Designing a minibinder for an Alcaligenes XRE family regulator

A tyrosine in a loop near the target's C-terminus was the only aromatic residue in a site otherwise built largely from helices. The target was an XRE family transcriptional regulator from Alcaligenes, possibly a single domain of it, and the binder was a helical protein of 93 residues. Every structure and effect on binding described here came from a prediction model and is at best a reasonable guess, since nothing was measured.

Target sequence: MVEPLSELLRVRITPSQKQNFSEAAALAGITPSEYARRLLTSSDSIQTELEALRYAIELLTEDKRTVLETLLLLREIVPLEKAKKAHQRMSTLGYQPVHLEE

Starting binder: SFKDDAFEAAKELKEALRRLKEALKAGDPELFVEEYVNFVNKNSEFLSALQDFANAASTRAEADLIRSYIKQSISIQKEVHELVIEIIKQHSN

The two are predicted to dock like this:
Amino acid sequence: MVEPLSELLRVRITPSQKQNFSEAAALAGITPSEYARRLLTSSDSIQTELEALRYAIELLTEDKRTVLETLLLLREIVPLEKAKKAHQRMSTLGYQPVHLEE
Amino acid sequence: SFKDDAFEAAKELKEALRRLKEALKAGDPELFVEEYVNFVNKNSEFLSALQDFANAASTRAEADLIRSYIKQSISIQKEVHELVIEIIKQHSN
Repeated sequence: MVEPLSELLRVRITPSQKQNFSEAAALAGITPSEYARRLLTSSDSIQTELEALRYAIELLTEDKRTVLETLLLLREIVPLEKAKKAHQRMSTLGYQPVHLEE
Repeated sequence: SFKDDAFEAAKELKEALRRLKEALKAGDPELFVEEYVNFVNKNSEFLSALQDFANAASTRAEADLIRSYIKQSISIQKEVHELVIEIIKQHSN
């Protein structure tokens, strides 16, 4: 049995609190109202938030395509022989142009 | 501590961003590429430190701080993208 969503809770928050709340909901892929309800109804609300934050960090960490595309663009203005050291360092970090070309 | 590691890594990431801005100001595309590689490395180190912090965290204060770091990371990435566009514009055509 599901109780109706018939009640309204109003709280004043700072602008930074509102921005942080909205961003957290967006990172979790849900509406701010849904995010708020999950926090209010979960005894593990901190653990739920930390799980969302950990996932967001994973997404940022796994975004390698932006780096590879940027390196390719930069080669248009810096010949390989003049940036050899930088390109060698990127290879040791796991970024090689051949991966992007495929 | 993981909190302290994340703080130091964030400082180093901000310094890497500053160096990128200086390379753009100098109009030196070779330097910019070298500083971009340094930035990528510092960003990887920061995200690794932040992941360790987030995996160990358990309090509201820690969660708030981690959220602030994620926000900073996203903002810095947007800023770096704009710097890349600008250096390409300066040295194209």

The binder's second helix ran from target Val78 and Lys82, past that tyrosine, Tyr95, to Leu60 and Ile57. Its third helix reached from target Ile46 and Glu49 to Leu73 and Ile77. Substitutions always refer to the binder, and each design was built on the current lead and compared with it.

I66A/I70S was predicted to bind more weakly than the starting binder. In the third helix, Ile66 had rested on target Leu53, and Ile70 on both Leu53 and Ile57. Alanine and serine only grazed these residues. Thinner, more polar cover over this nonpolar patch may have been the cost, though neither substitution could be blamed alone.

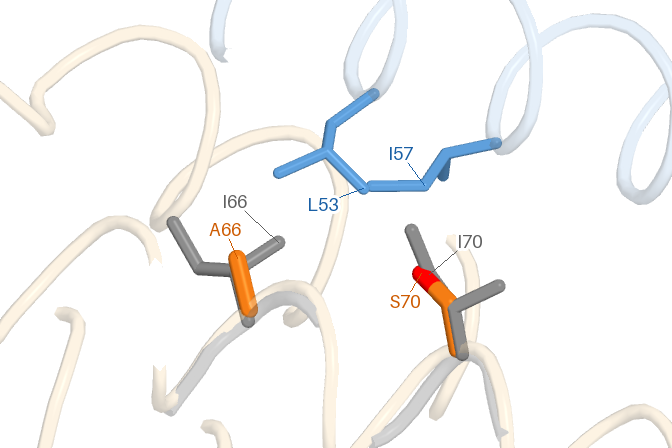
I66A and I70S beside target Leu53 and Ile57, with the old binder laid onto the new pose, old side chains in gray, new ones in orange and target residues in blue. Only one of the repeated predictions is pictured each time, with dashes for its possible hydrogen bonds; some don't hold up in repeat predictions, and the text doesn't count them.

N43R/S73F outperformed the starting binder in silico. Binder Asn43, in the second helix, had made no lasting contact, whereas arginine lay against target Val67 and hydrogen-bonded to Tyr95 and the Leu60 backbone. In the third helix, phenylalanine covered target Leu60, which serine had only brushed. Both longer side chains plausibly filled unused space, and the pair became the current lead.

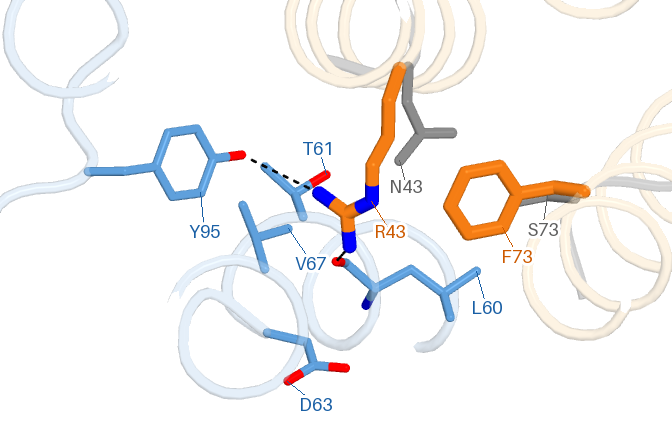
N43R and S73F with target Leu60, Thr61, Asp63, Val67 and Tyr95.

The calculation disfavored E30D/I87V. Binder Glu30, early in the second helix, had lain across target Val78, Pro79 and Lys82. The shorter aspartate formed a salt bridge with Lys82 but left the other two, while valine at 87 still met target Ile77. Reach may have mattered more here than pairing charges.

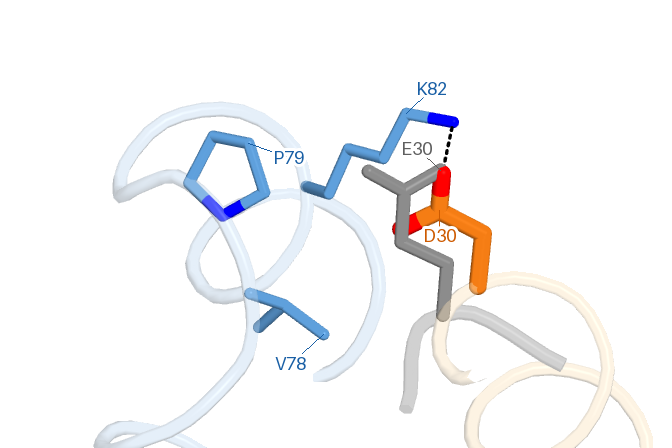
E30D near target Val78, Pro79 and Lys82.

P29E/I70Q was predicted to be harmful. Glutamate at 29 preserved the contact with target Ile77, but glutamine at 70 only skimmed Leu53, Ala56 and Ile57, a poor chemical match for an amide. Binder Val37 also came away from target Ala86 and Arg89, and binder Val40 from Met90, suggesting a wider shift.

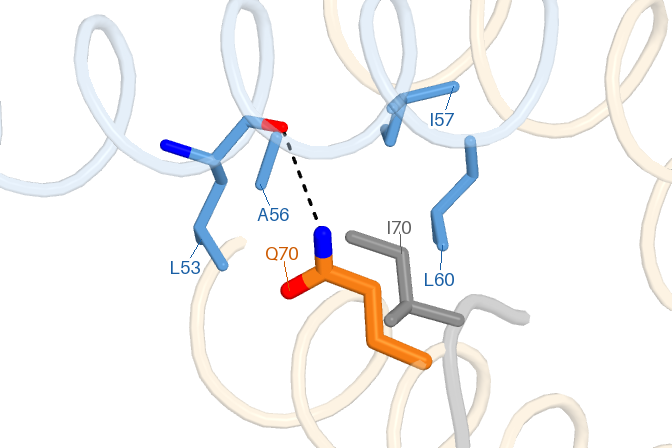
I70Q with target Leu53, Ala56, Ile57 and Leu60.

V33I/E34Y/A54E/I70D underperformed by a wide margin in silico. The model could not place this binder with confidence, so there were no new contacts to interpret. A charged aspartate facing target Leu53 and Ile57 was one plausible cause, but the other substitutions, including one at the Ala54 backbone link to target Arg54, could have contributed.

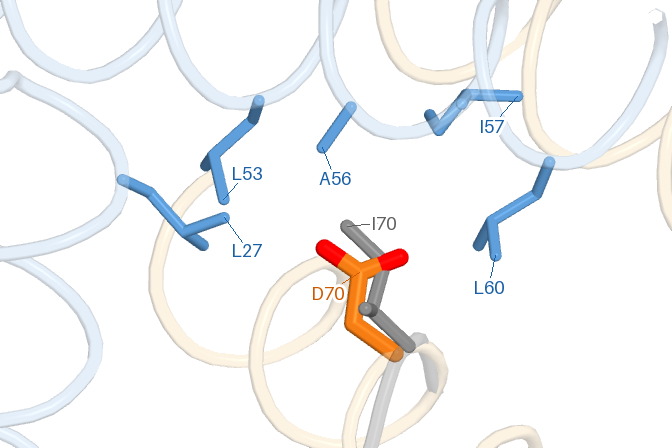
I70D laid onto the earlier design's pose, near target Leu53, Ala56, Ile57 and Leu60.

A63V/K71D was predicted to be harmless, though no improvement. Valine in the third helix added target Glu49 to alanine's contact with Leu50, and position 71 stayed clear of the target. Hydrogen bonds from binder Gln51 and Ala57 disappeared, perhaps offsetting the added packing. The current lead was retained.

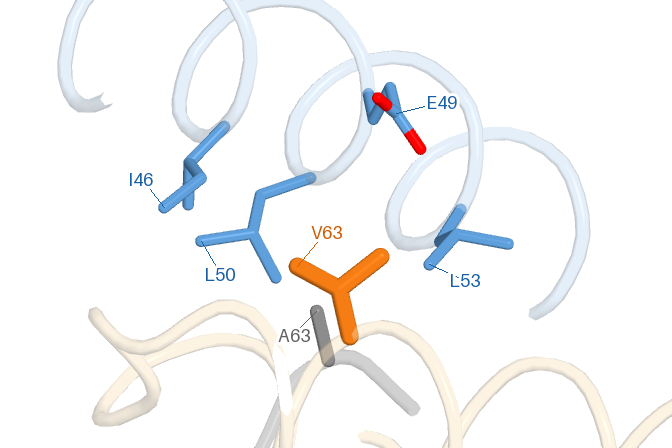
A63V among target Ile46, Glu49, Leu50 and Leu53.

Predicted binding weakened with P29S/Y36T/D64H/F73V. Threonine at 36 kept target Leu74 but lost the tyrosine's contact with Thr70. Serine at 29 hardly reached target Ile77, and valine at 73 hardly reached Leu60. Histidine at 64 removed a like-charge approach to target Glu49, but any relief was apparently outweighed by the loss of ring surfaces.

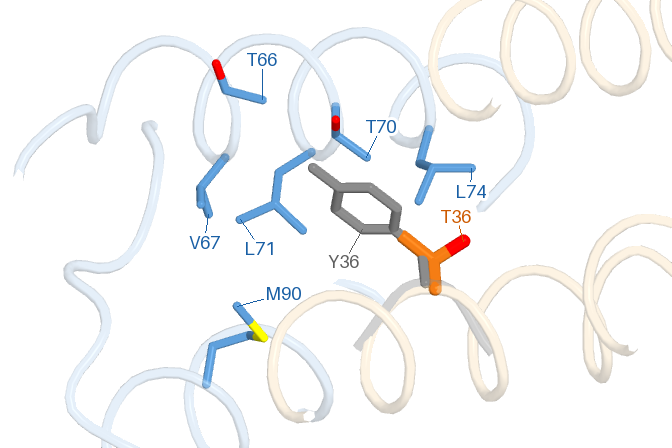
Y36T with target Val67, Thr70, Leu71, Leu74 and Met90.

Y36D/V84N was also disfavored by the calculation. Aspartate only brushed target Thr70, Leu74 and Met90, putting a short, charged group where the second helix had offered a broad ring. Asparagine at 84, in the third helix, hydrogen-bonded to target Glu69 and Thr70 and met Leu73, but left Leu74. The new polar contacts did not appear to repay the lost packing.

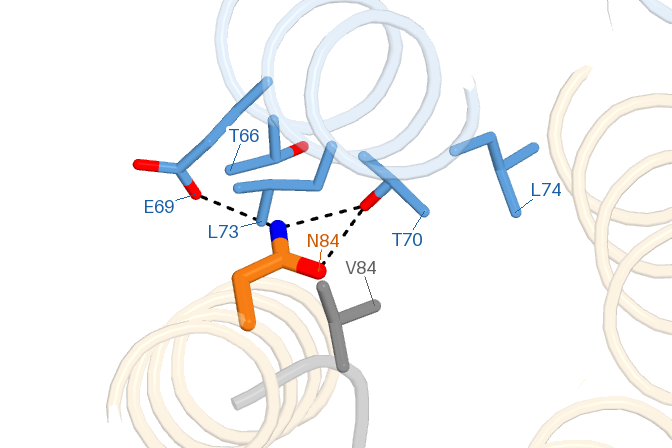
V84N near target Glu69, Thr70, Leu73 and Leu74.

V40A/L47M underperformed the current lead in silico. Binder Val40 had sat among target Val67, Met90 and Tyr95. Alanine lost Val67 and formed a backbone hydrogen bond to Tyr95, while binder Arg43 lost its own bond to that tyrosine. Methionine at 47 kept target Leu60 and Thr61 and added Ile57, which made the underfilled space at 40 the likelier problem.

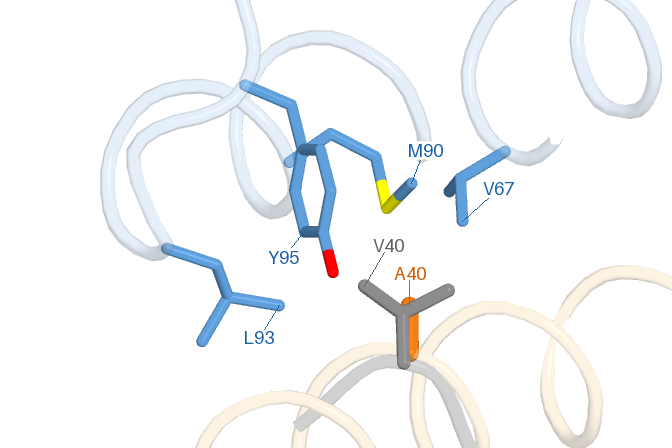
V40A with target Val67, Met90, Leu93 and Tyr95.

E30P/L47V/L50M/K71R was predicted to bind far more weakly. Proline at 30 lost target Pro79, and valine at 47 lost Thr61. Methionine at 50 still met target Ile57, and position 71 remained out of contact. Binder Arg43 also left target Val67. These modest losses did not clearly explain so large a drop, although proline and valine both suit helices less well than the residues they replaced.

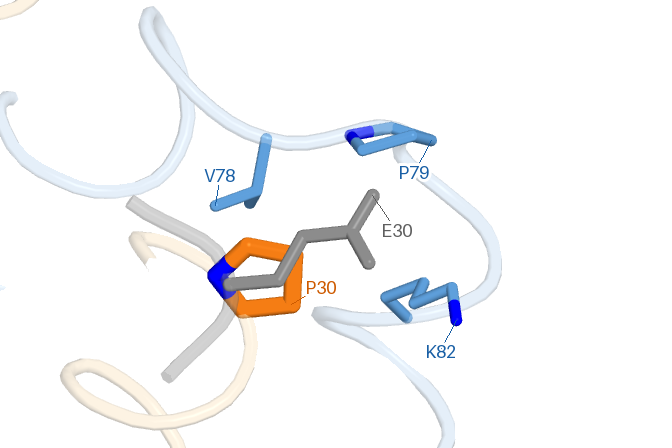
E30P beside target Val78, Pro79 and Lys82.

The calculation strongly disfavored V40R/V84I. Arginine at 40 hydrogen-bonded to target Tyr95 and kept Val67 but lost Met90. Neighboring binder Arg43 gave up both Val67 and Tyr95, as though the new arginine had displaced it. Isoleucine at 84 traded target Leu74 for Leu73 and may have shared the blame.

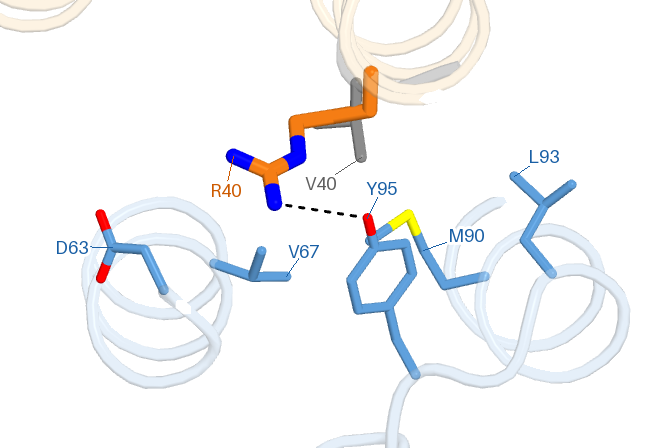
V40R among target Asp63, Val67, Met90, Leu93 and Tyr95.

V33E/S44E/I70L/F73Y was predicted to be harmful. Glutamate at 33 brought a charge beside target Leu74 and lost Val78, an unpromising exchange on a nonpolar surface. Glutamate at 44 gave up serine's hydrogen bond to target Tyr95 and scarcely reached Lys64. Leucine at 70 held only target Ile57, while tyrosine at 73 still covered Leu60.

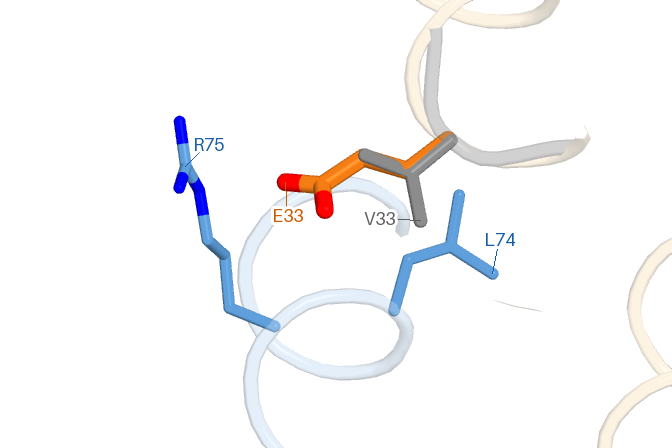
V33E near target Leu74 and Arg75, with the old binder laid onto the new pose.

E30Q/F32M/R60V/R67A fell far behind the current lead in silico. Glutamine at 30 and methionine at 32 made only glancing contact with target Val78 and Leu74, respectively. In the third helix, valine at 60 kept target Ile46, but alanine at 67 lost the salt bridge to Glu49 and most of the contact with Leu53. Loosening both ends of the interface together probably accounted for the large decline.

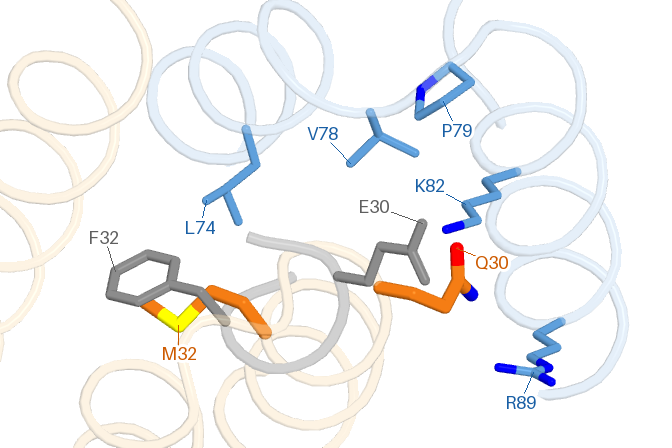
E30Q and F32M with target Leu74, Val78, Pro79, Lys82 and Arg89.

I70A/K71G left predicted binding about the same and was not carried forward. Alanine at 70 no longer reached target Leu53 or Ile57, and position 71 made no contact before or after. The isoleucine's packing therefore seemed dispensable. The earlier losses involving this position might have reflected polar replacements or the substitutions that accompanied them.

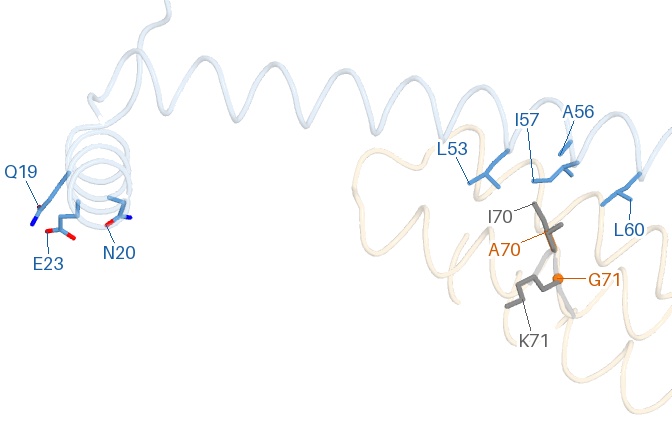
I70A and K71G with target Leu53, Ala56, Ile57 and Leu60.

V33L/I88V was predicted to bind more tightly and became the current lead. Leucine at 33 kept target Leu74 and Val78 and extended to Lys82 and Ala86. Nearby, binder Glu34 gained a salt bridge with target Arg89, and binder Tyr36 reached Met90. Valine at 88 kept target Leu73 but lost Ile77, so fuller nonpolar packing at 33 was the more plausible source of the gain.

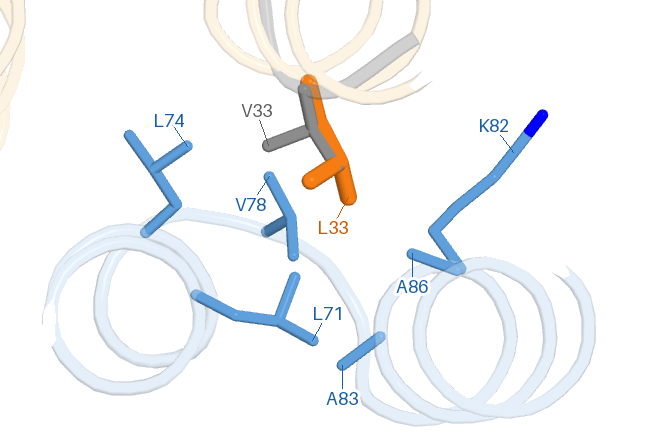
V33L among target Leu74, Val78, Lys82, Ala83 and Ala86.

R19N/Q51K was predicted to be neutral, and the current lead stood. Position 19, in the first helix, lay away from the target. Binder Gln51 had rested on target Ile57 and hydrogen-bonded to the backbone of Arg54 and Glu58. Lysine replaced these contacts with a salt bridge to Glu58, apparently an even trade.

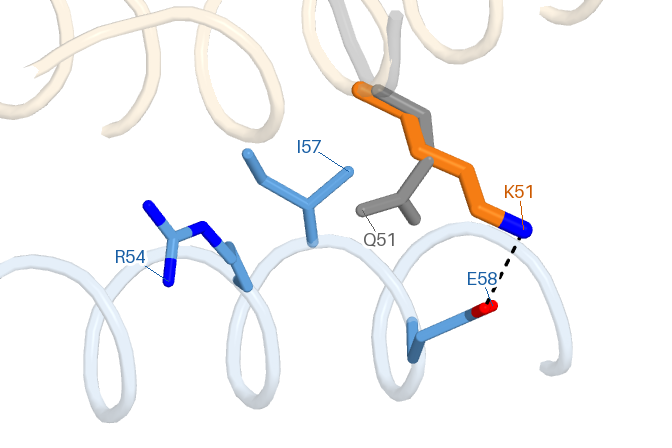
Q51K with target Arg54, Ile57 and Glu58.

E30G/E34R/Q51N/I85P underperformed in silico. Glycine at 30 retained only a slight touch on target Val78, and arginine at 34 lost the salt bridge to the like-charged target Arg89. Asparagine at 51 seemed too short for glutamine's hydrogen bonds. Proline at 85 made no contact but could have strained the third helix.

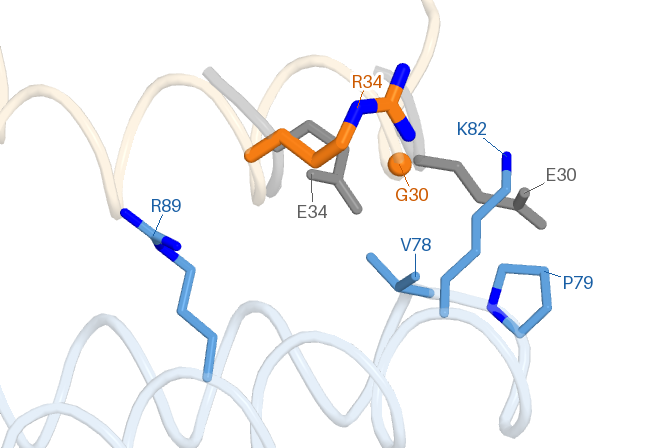
E30G and E34R near target Val78, Pro79, Lys82 and Arg89.

S44Q/Q51K/H81S/V84A was favored by the calculation and was carried forward. Glutamine at 44 hydrogen-bonded to the target Leu93 backbone, where serine had only grazed Tyr95. Lysine at 51 again paired with target Glu58. Serine at 81 brushed target Thr66 and Thr70, and alanine at 84 kept only Leu74. The smaller residues may have let the helices settle differently, since binder Tyr36 left target Met90 for Leu71 and the Val67 backbone, and binder Gln77 reached Thr66. Q51K had seemed neutral before, which pointed to the other substitutions without singling one out.

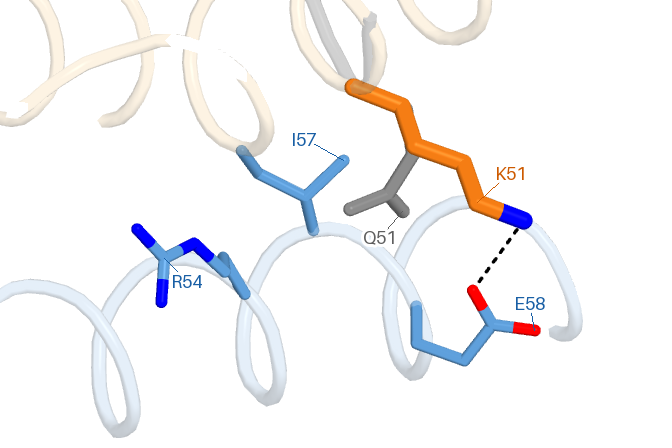
Q51K beside target Arg54, Ile57 and Glu58.

This last design was the best overall, and was predicted to bind far more tightly than the starting binder, with a confidently modelled interface. It carried V33L/N43R/S44Q/Q51K/S73F/H81S/V84A/I88V.

Final binder: SFKDDAFEAAKELKEALRRLKEALKAGDPELFLEEYVNFVNKRQEFLSALKDFANAASTRAEADLIRSYIKQFISIQKEVSELAIEIVKQHSN

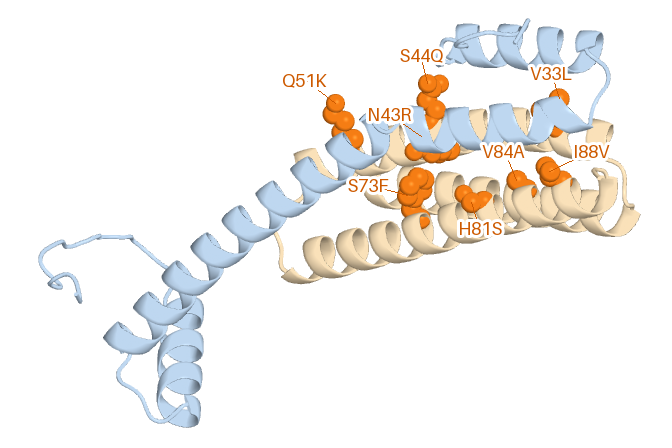
The final complex, with the target in pale blue, the binder in pale orange and side chains that differ from the start as orange spheres.

The predictions favored a largely nonpolar ridge along the binder's second helix. It comprised Phe32 and Leu33 against target Leu74, a broad Tyr36 over Thr70 and Leu71, and Val37 and a medium-sized Val40 against Met90. Binder Leu47 and an aromatic residue at 73 covered target Leu60. Long polar side chains suited the surroundings, with binder Glu30 across target Val78, Pro79 and Lys82, Arg43 reaching Tyr95 and the Leu60 backbone, Gln44 reaching the Leu93 backbone, and Arg60 and Arg67 paired with Glu49. Glutamine and lysine served about equally at binder position 51, and alanine was tolerated at 70 and 84.

The calculation disfavored designs that put charges at binder positions 33, 36 or 40, shrank 36, 40 or 73, replaced Glu30, made 70 polar, or introduced prolines into the helices. Because substitutions always came in groups, these preferences remained inferences. In general, the predictions favored new hydrogen bonds and salt bridges when the nonpolar ridge stayed intact.